The target is a kinesin light chain from leotiomyceta, possibly a single domain of it: MVYQANGQVKEAVSLLEQMIKIEEQTLAEDHPDRLASQHELARAYKANGQVKEAVSLLEQVVKIREQTLAEDHPDRLASQHELARAYKANGQVKEAVSLLEQVVNPRADTGRGSSGLTSVTATISYNLLGSWLLLCT

The starting design is a 74-residue minibinder: STMAKIRLMKAIRRALRADSPEEMARLAREAIARHARENGVDYRDVHDFVLVLYGPFYAGDPAYAGFLRLLGRQ

Computed backbone of the complex, before any changes:
């Protein structure tokens, strides 16, 4: 069972790498499909134990999405959350906390709706992957 | 083939943008069915491939827990 899952994660990494190689030839660096594929590859890298590769890739994705998308855009938020998880997995706890503080409450004083805080933090806190120790904020 | 699997993975990515676990699962099942028809393979084999491939990626992620549970019923 465990060995089968590891082989399939490695297959996922290979398929995503091939997909991205094609997209690099045909799509701009900031194309939504290219960024989405990079995001998925980072998740696969992390699942395969390649946490440093996941961090590096997500830093590139987040940088571009922060330059091109609004702060509340779902894709931007998703990649920022995934980067924080990769930071935590890589032992970069301070970077993970700093990023999550910026993402969770970018407009707390204007939005005042804290209804998402408990569910978001409870959700993140109960992540079963073990290496995903995002701080409750 | 590799290219067919890549197309399936892109279709699953689109399904995961849906607004609810029910819609994610519905769109994912449609993508699985299309892949099965186009490639002459059994729907259940493709469904199992998707669950095995994507389950570890999203295991423990609450945003996708409903999707994984609903997809696993098929």
């Amino acid at each position: 069972m465990v060995y089968q899952a590891n082989g399939q994660v490695k297959e996922a990494v290979s398929l995503l790498e091939q997909m991205i190689k094609i997209e690099e030839q045909t799509l701009a660096e900031d194309h939504p499909d290219r960024l989405a594929s990079q995001h998925e590859l980072a998740r696969a890298y992390k699942a395969n134990g390649q946490v440093k590769e996941a961090v590096s890739l997500l830093e590139q994705v987040v940088k571009i999405r922060e330059q091109t998308l609004a702060e509340d855009h779902p894709d931007r938020l998703a990649s920022q959350h995934e980067l924080a998880r990769a930071y935590k997995a890589n032992g970069q706890v301070k970077e993970a906390v700093s990023l999550l503080e910026q993402v969770v409450n970018p407009r707390a004083d204007t939005g005042r709706g804290s209804s998402g805080l408990t569910s978001v933090t409870a959700t993140i806190s109960y992540n079963l992957l073990g290496s995903w120790l995002l701080l409750c904020t | 083939s590799t290219m067919a699997k890549i197309r399936l993975m892109k279709a699953i990515r689109r399904a995961l943008r849906a607004d609810s676990p029910e819609e994610m699962a519905r769109l994912a099942r449609e993508a699985i069915a299309r892949h099965a028809r186009e490639n002459g393979v059994d729907y259940r084999d493709v469904h199992d491939f998707v669950l095995v491939l994507y389950g570890p990626f999203y295991a423990g992620d609450p945003a996708y827990a409903g999707f994984l549970r609903l997809l696993g019923r098929q």

The site is largely helical, with a nonpolar patch (A12, L15, L16, M19, I22, A44) bordered by charged residues. Helix 1 of the binder lays M3, I6 and M9 on this patch, while its K5, K10, R13 and R17 pair with target E11, E23, E40 and D75, respectively. Helix 3 covers target Q8, A12, R43 and A44, and the following loop brings binder D61 to target R43 and R85.

All structures and binding outcomes here are computed predictions, not measurements. Each variant is built on and compared with the reference, the best design so far.

## Variant 1: T2I/P62H

Binder T2, in helix 1, grazes target L15 and Q18, and loop residue P62 has no lasting contact. Predicted binding is unchanged, so the starting design remains the reference. I2 rests on L15 and Q18, but the binder shifts, gaining contacts with target S131 and L134 while losing those with E23, R43 and A44. These changes may cancel out.

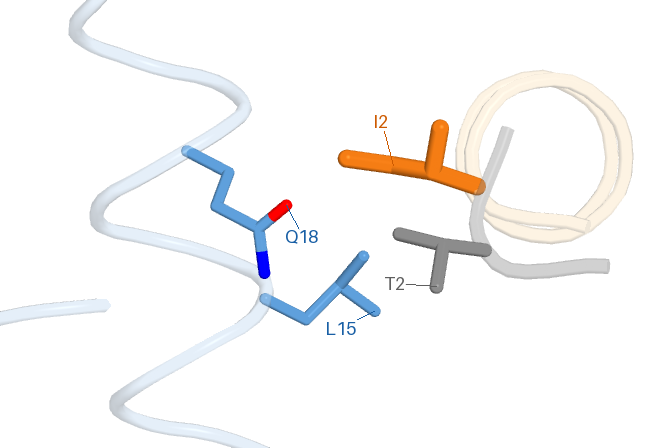
T2I beside target L15 and Q18, with the old side chain gray, the new one orange and target residues blue. The close-ups each come from a single predicted structure, whose polar contacts are dashed; the discussion ignores those that don't recur across predictions.

## Variant 2: R17V/Y64Q

In helix 1, R17 forms a salt bridge with target D75, while Y64 in the binder's loop brushes target R43. The pair is predicted to be deleterious. No reliable pose emerges, although valine's inability to pair with D75 is a plausible cause.

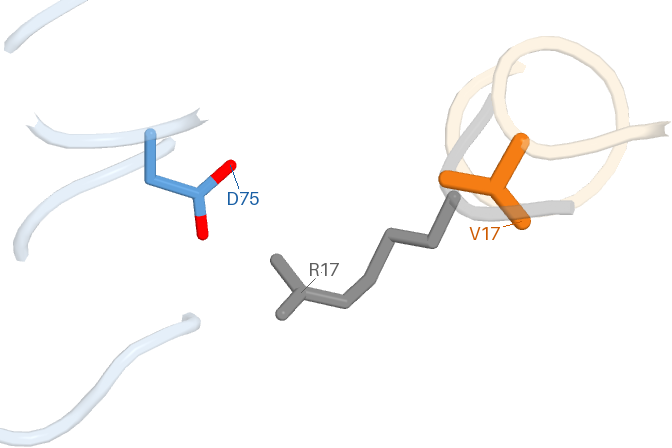
R17V with target D75.

## Variant 3: K10V/Y64K

Binder K10 lies against target M19 and pairs with E23, whereas Y64 only skims target R43. These mutations are predicted to be neutral and are not retained. V10 loses the salt bridge and scarcely reaches M19, and K64 finds no steady partner. Binder D61 also parts from R43, but R13 and R17 gain polar contacts with target D33, which may compensate.

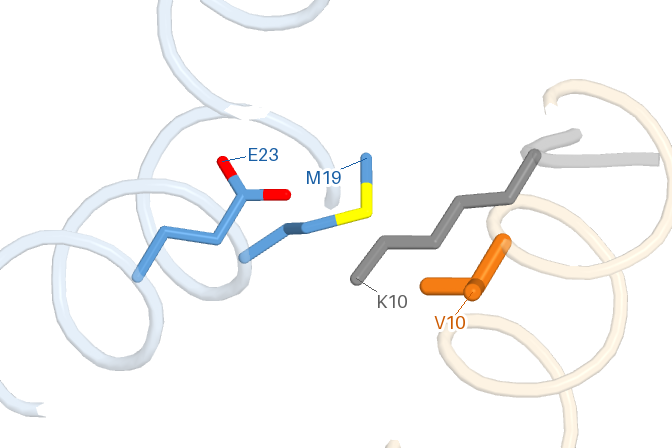
K10V with target M19 and E23.

## Variant 4: R17E/P62V

This variant reverses the charge of R17, the partner of target D75, and replaces the unengaged loop residue P62. The modelled interaction gets weaker, and the binder's placement is uncertain. Glutamate would be expected to repel D75. Together with variant 2, this suggests that position 17 benefits from a positive charge, though neither variant isolates it.

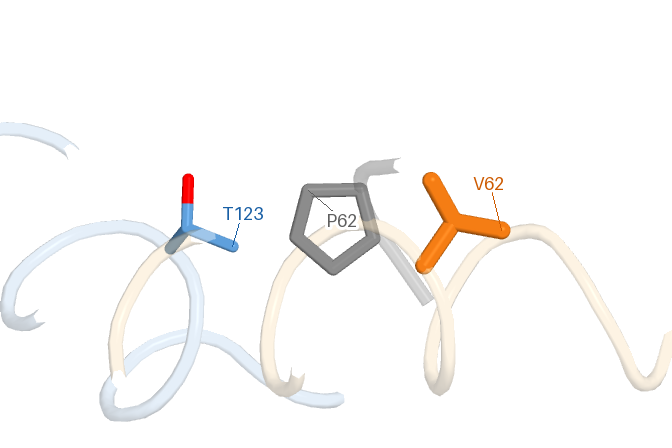
P62V near target T123, with the variant overlaid on the reference pose.

## Variant 5: I6L/K10A

Binder I6 and K10 both rest on target M19, and K10 also pairs with target E23. Predicted binding is sharply reduced, leaving no dependable structure to inspect. Since losing K10 is tolerated in variant 3, leucine's different branching may fit M19 poorly, although alanine at position 10 also offers less surface than valine.

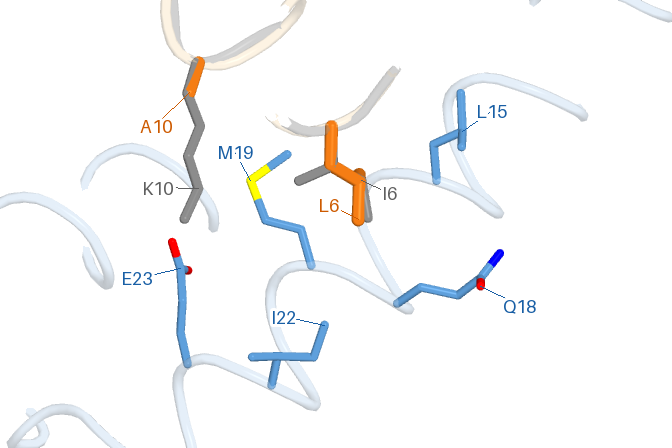
I6L/K10A overlaid on the reference pose, with target L15, Q18, M19, I22 and E23.

## Variant 6: I6A/D61E

Binder I6 contacts target M19, and D61 forms salt bridges from the loop to target R43 and R85. The combination is computed to be strongly unfavorable. The complex cannot be modelled with confidence, but alanine would remove nonpolar surface over M19, and glutamate may carry its charge too far out for the arginines.

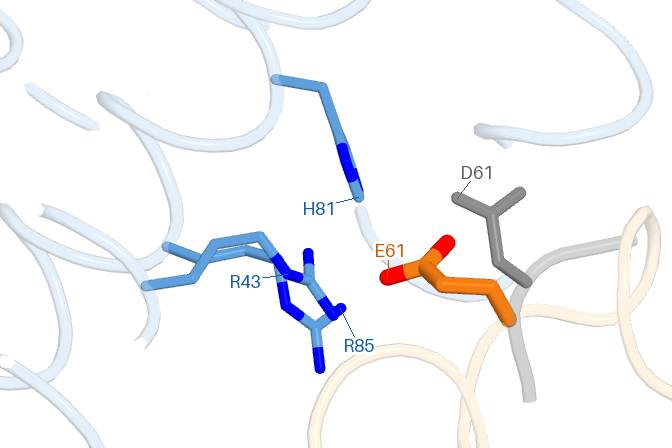
D61E with target R43, H81 and R85.

## Variant 7: L53A/A59V

In helix 3, L53 sits against target A12, while A59 in the binder's loop has no stable partner. Predicted binding is improved, and this variant becomes the reference. A53 now meets target Q8, binder P56 settles on target V9, and D61 adds packing against target R85 despite nearing the like-charged E82. A smaller residue at 53 may let helix 3 seat better. V59 makes no steady contact, but an indirect contribution cannot be excluded.

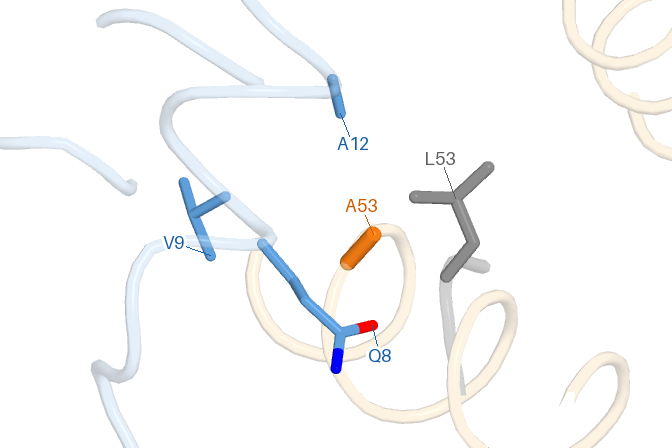
L53A with target Q8, V9 and A12.

## Variant 8: F49D/A63V

F49, in helix 3, lightly contacts target Q8, E11 and L15, and binder A63 has no persistent contact. The modelled interaction gets much weaker, with no trustworthy pose. Aspartate would remove an aromatic surface and place a negative charge near E11, which makes F49D the likelier cause.

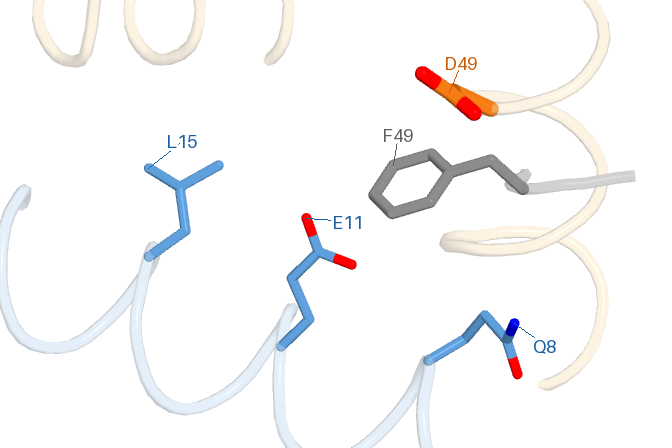
F49D with target Q8, E11 and L15.

## Variant 9: F57W

Binder F57 nestles among target A12, L16, R43 and A44, and its backbone hydrogen-bonds to R43. This single mutation is computed to be unfavorable. W57 packs against the same residues, so the contacts offer no clear explanation. The larger indole may simply fit this space less comfortably than a phenyl ring.

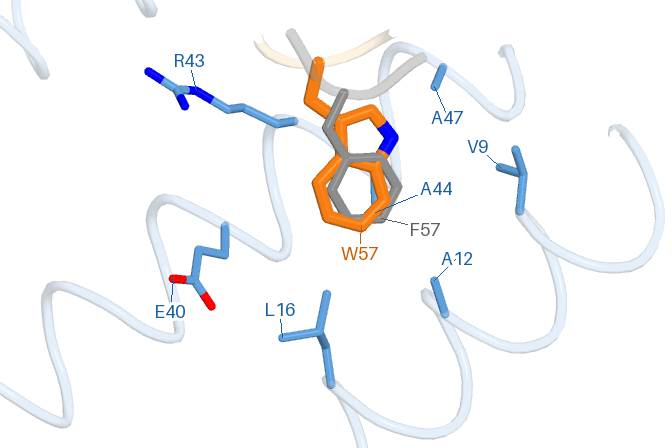
F57W among target residues including A12, L16, R43 and A44.

## Variant 10: A53T/D61N

Binder A53 lies on target Q8, and D61 pairs with target R43 and R85 close to E82. Together the mutations are predicted to diminish binding greatly. N61 keeps no steady contact, T53 only grazes target A12, and the binder moves, lifting P56 off target V9 and bringing R13 to target E23. Loss of the loop's negative charge is a likely cause, and the branched threonine may add to it.

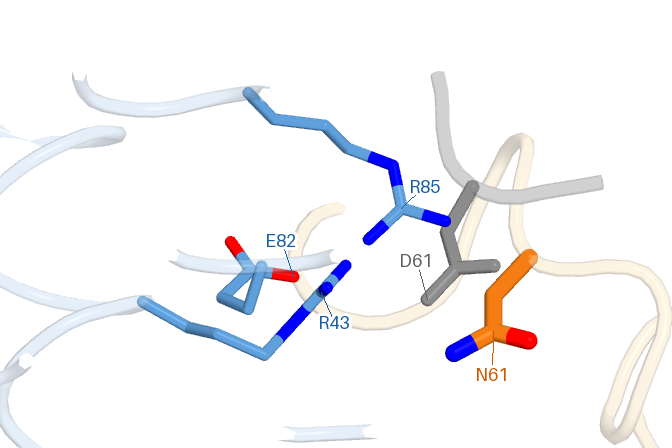
D61N with target R43, E82 and R85.

## Variant 11: R17K/F49S

Binder R17 pairs with target D75, while F49 skims target Q8, E11 and L15. Predicted binding is greatly reduced, and no convincing arrangement is found. Lysine keeps the charge but has less reach than arginine. Serine removes the ring at 49 without adding a charge, hinting that the ring itself also matters in variant 8.

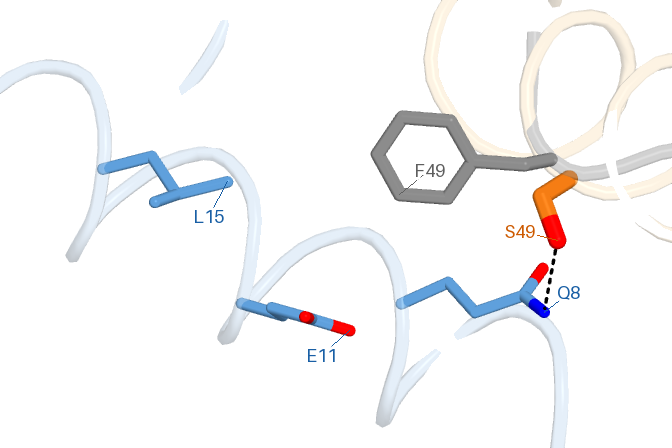
F49S with target Q8, E11 and L15.

## Variant 12: K5L/D61P

In helix 1, K5 pairs with target E11 and leans on L15, while binder D61 engages target R43 and R85. The variant is predicted to be highly deleterious. Its pose is unresolved, but neither new side chain can form a salt bridge, and proline may also distort the loop.

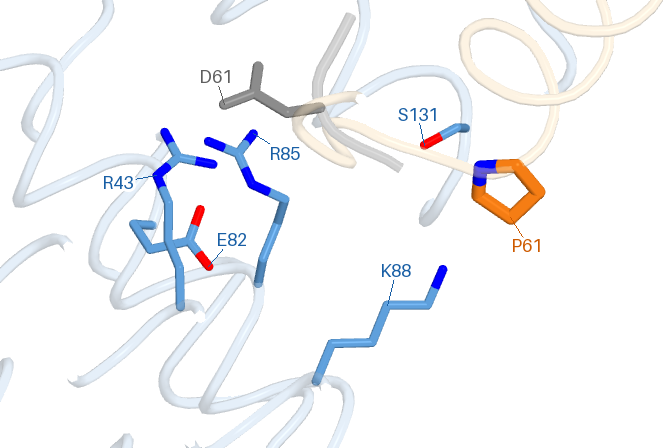
D61P overlaid on the reference pose, with target residues including R43, E82 and R85.

## Variant 13: D48R/G60D

Binder D48, in helix 3, makes glancing contact with target Q8, as loop residue G60 does with target R85. The modelled interaction gets much stronger, and both mutations are carried into the new reference. D60 forms a salt bridge with target K46 despite the nearby E82, whereas R48 has no lasting partner. The added ion pair is the most direct explanation, although the charge reversal at 48 could act at longer range.

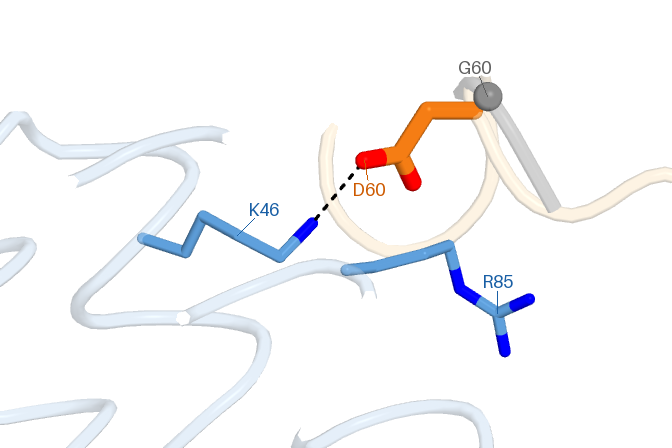
G60D with target K46 and R85.

## Variant 14: I6Y/A53T

Binder I6 rests on target M19, and A53 on target Q8. Changing both is computed to be very unfavorable. Y6 keeps M19 and hydrogen-bonds to target E23, but binder K10 leaves M19 and pairs with target D33, and the salt bridges to target E11 and K46 disappear. T53 again only brushes target A12. Extra bulk at either position may disturb the fit across the site.

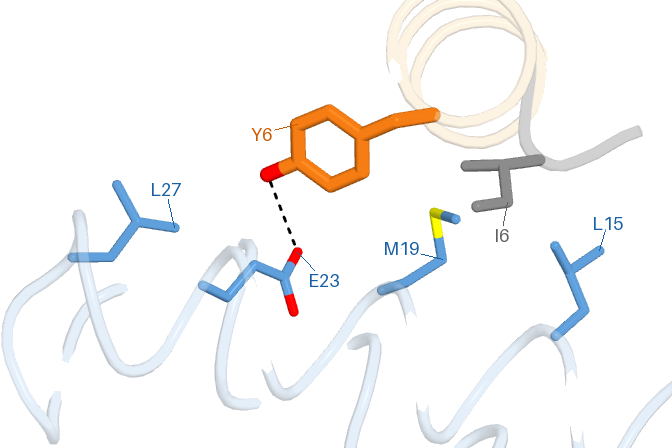
I6Y with target L15, M19, E23 and L27.

## Variant 15: R13K

In the reference, binder R13 lies across target A36 and S37 and hydrogen-bonds to S37. This mutation alone is predicted to diminish binding severely. K13 keeps the hydrogen bond and pairs with target E23, but the packing is lost, as is the backbone hydrogen bond from binder F57 to target R43. Positive charge appears insufficient here, perhaps because the site suits arginine's long side chain and flat guanidinium group.

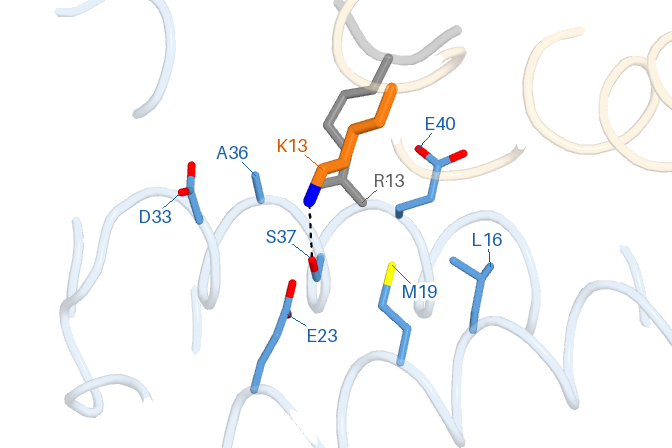
R13K with target residues including E23, A36, S37 and E40.

## Variant 16: K5R/R13Y

Binder K5 contacts target E11 and L15, and R13 contacts target A36 and S37. Predicted binding is reduced by a wide margin, and the binder cannot be placed reliably. Because K5R preserves the charge and position 13 is sensitive even to lysine, the tyrosine is the more probable cause.

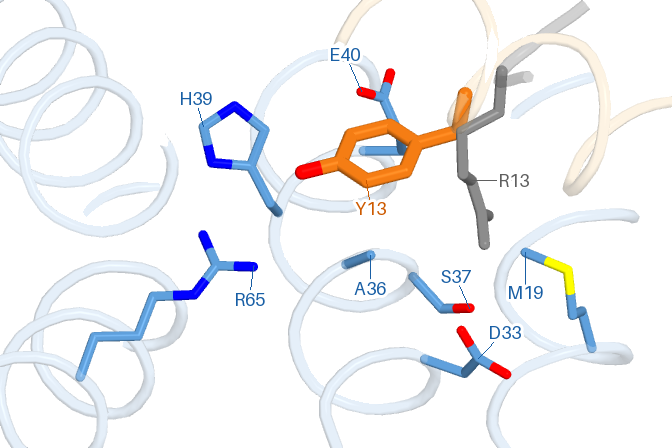
R13Y with target residues including D33, A36, S37 and E40.

## Variant 17: P56A

P56, in helix 3 of the binder, sits against target V9. The mutation is predicted to be beneficial and is retained. A56 only grazes target V9 and A47, but binder F49 now packs against target E11, and D60 gains a backbone hydrogen bond to target R85. In exchange, A53 leaves target Q8 and F57 loses its hydrogen bond to target R43. Alanine restores the backbone NH that proline lacks, so the gain may reflect a more relaxed helix and loop.

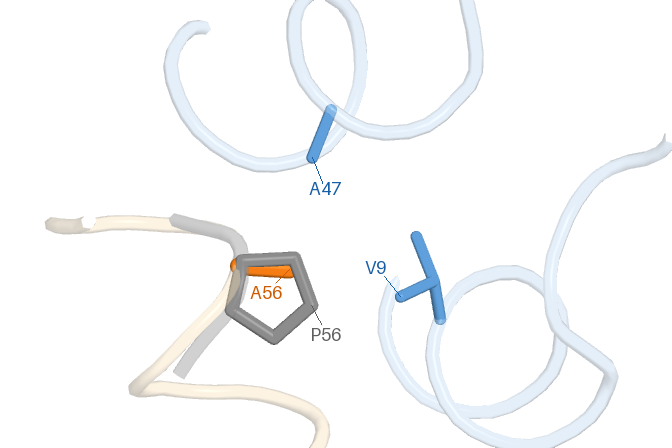
P56A with target V9 and A47.

## The resulting design

The best design overall is variant 17, which carries D48R/L53A/P56A/A59V/G60D and has greatly improved predicted binding relative to the start.

Its sequence is: STMAKIRLMKAIRRALRADSPEEMARLAREAIARHARENGVDYRDVHRFVLVAYGAFYVDDPAYAGFLRLLGRQ

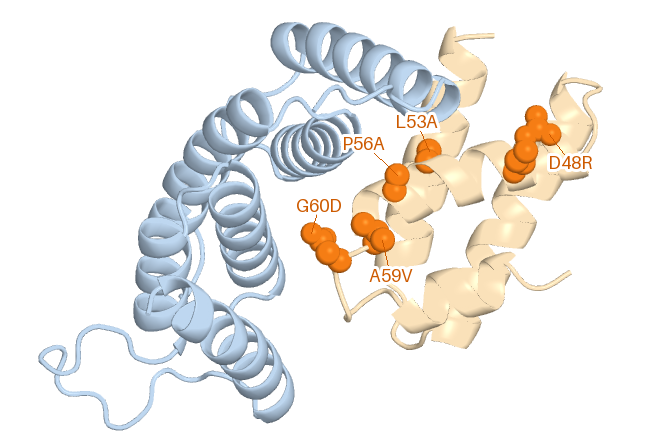
The whole final complex, with the target pale blue, the binder pale orange and side chains that differ from the start as orange spheres.

## What the target favors

Over the target's nonpolar patch, the predictions favor hydrophobic side chains of well-matched size: binder M3 on I22, I6 on M19, M9 on A12, L15 and L16, and F57 among A12, L16, R43 and A44. Binder F49 and V52 cover the edge at target Q8, and Y58 rests on target R43. Helix 3 does best with alanine at 56 and probably at 53.

Around the patch, the predictions favor complementary charges. Helix 1 should be basic, with K5, R13 and R17 facing target E11, E40 and D75. Arginine is specifically preferred at 13, whereas the pairing of K10 with target E23 appears replaceable. The loop should be acidic, with D60 facing target K46 and D61 facing target R43 and R85.

Single mutations argue against lysine at 13, proline at 56 and tryptophan at 57. With less certainty, paired mutations argue against replacing I6, R17, F49 or D61, or placing a larger residue than alanine at 53.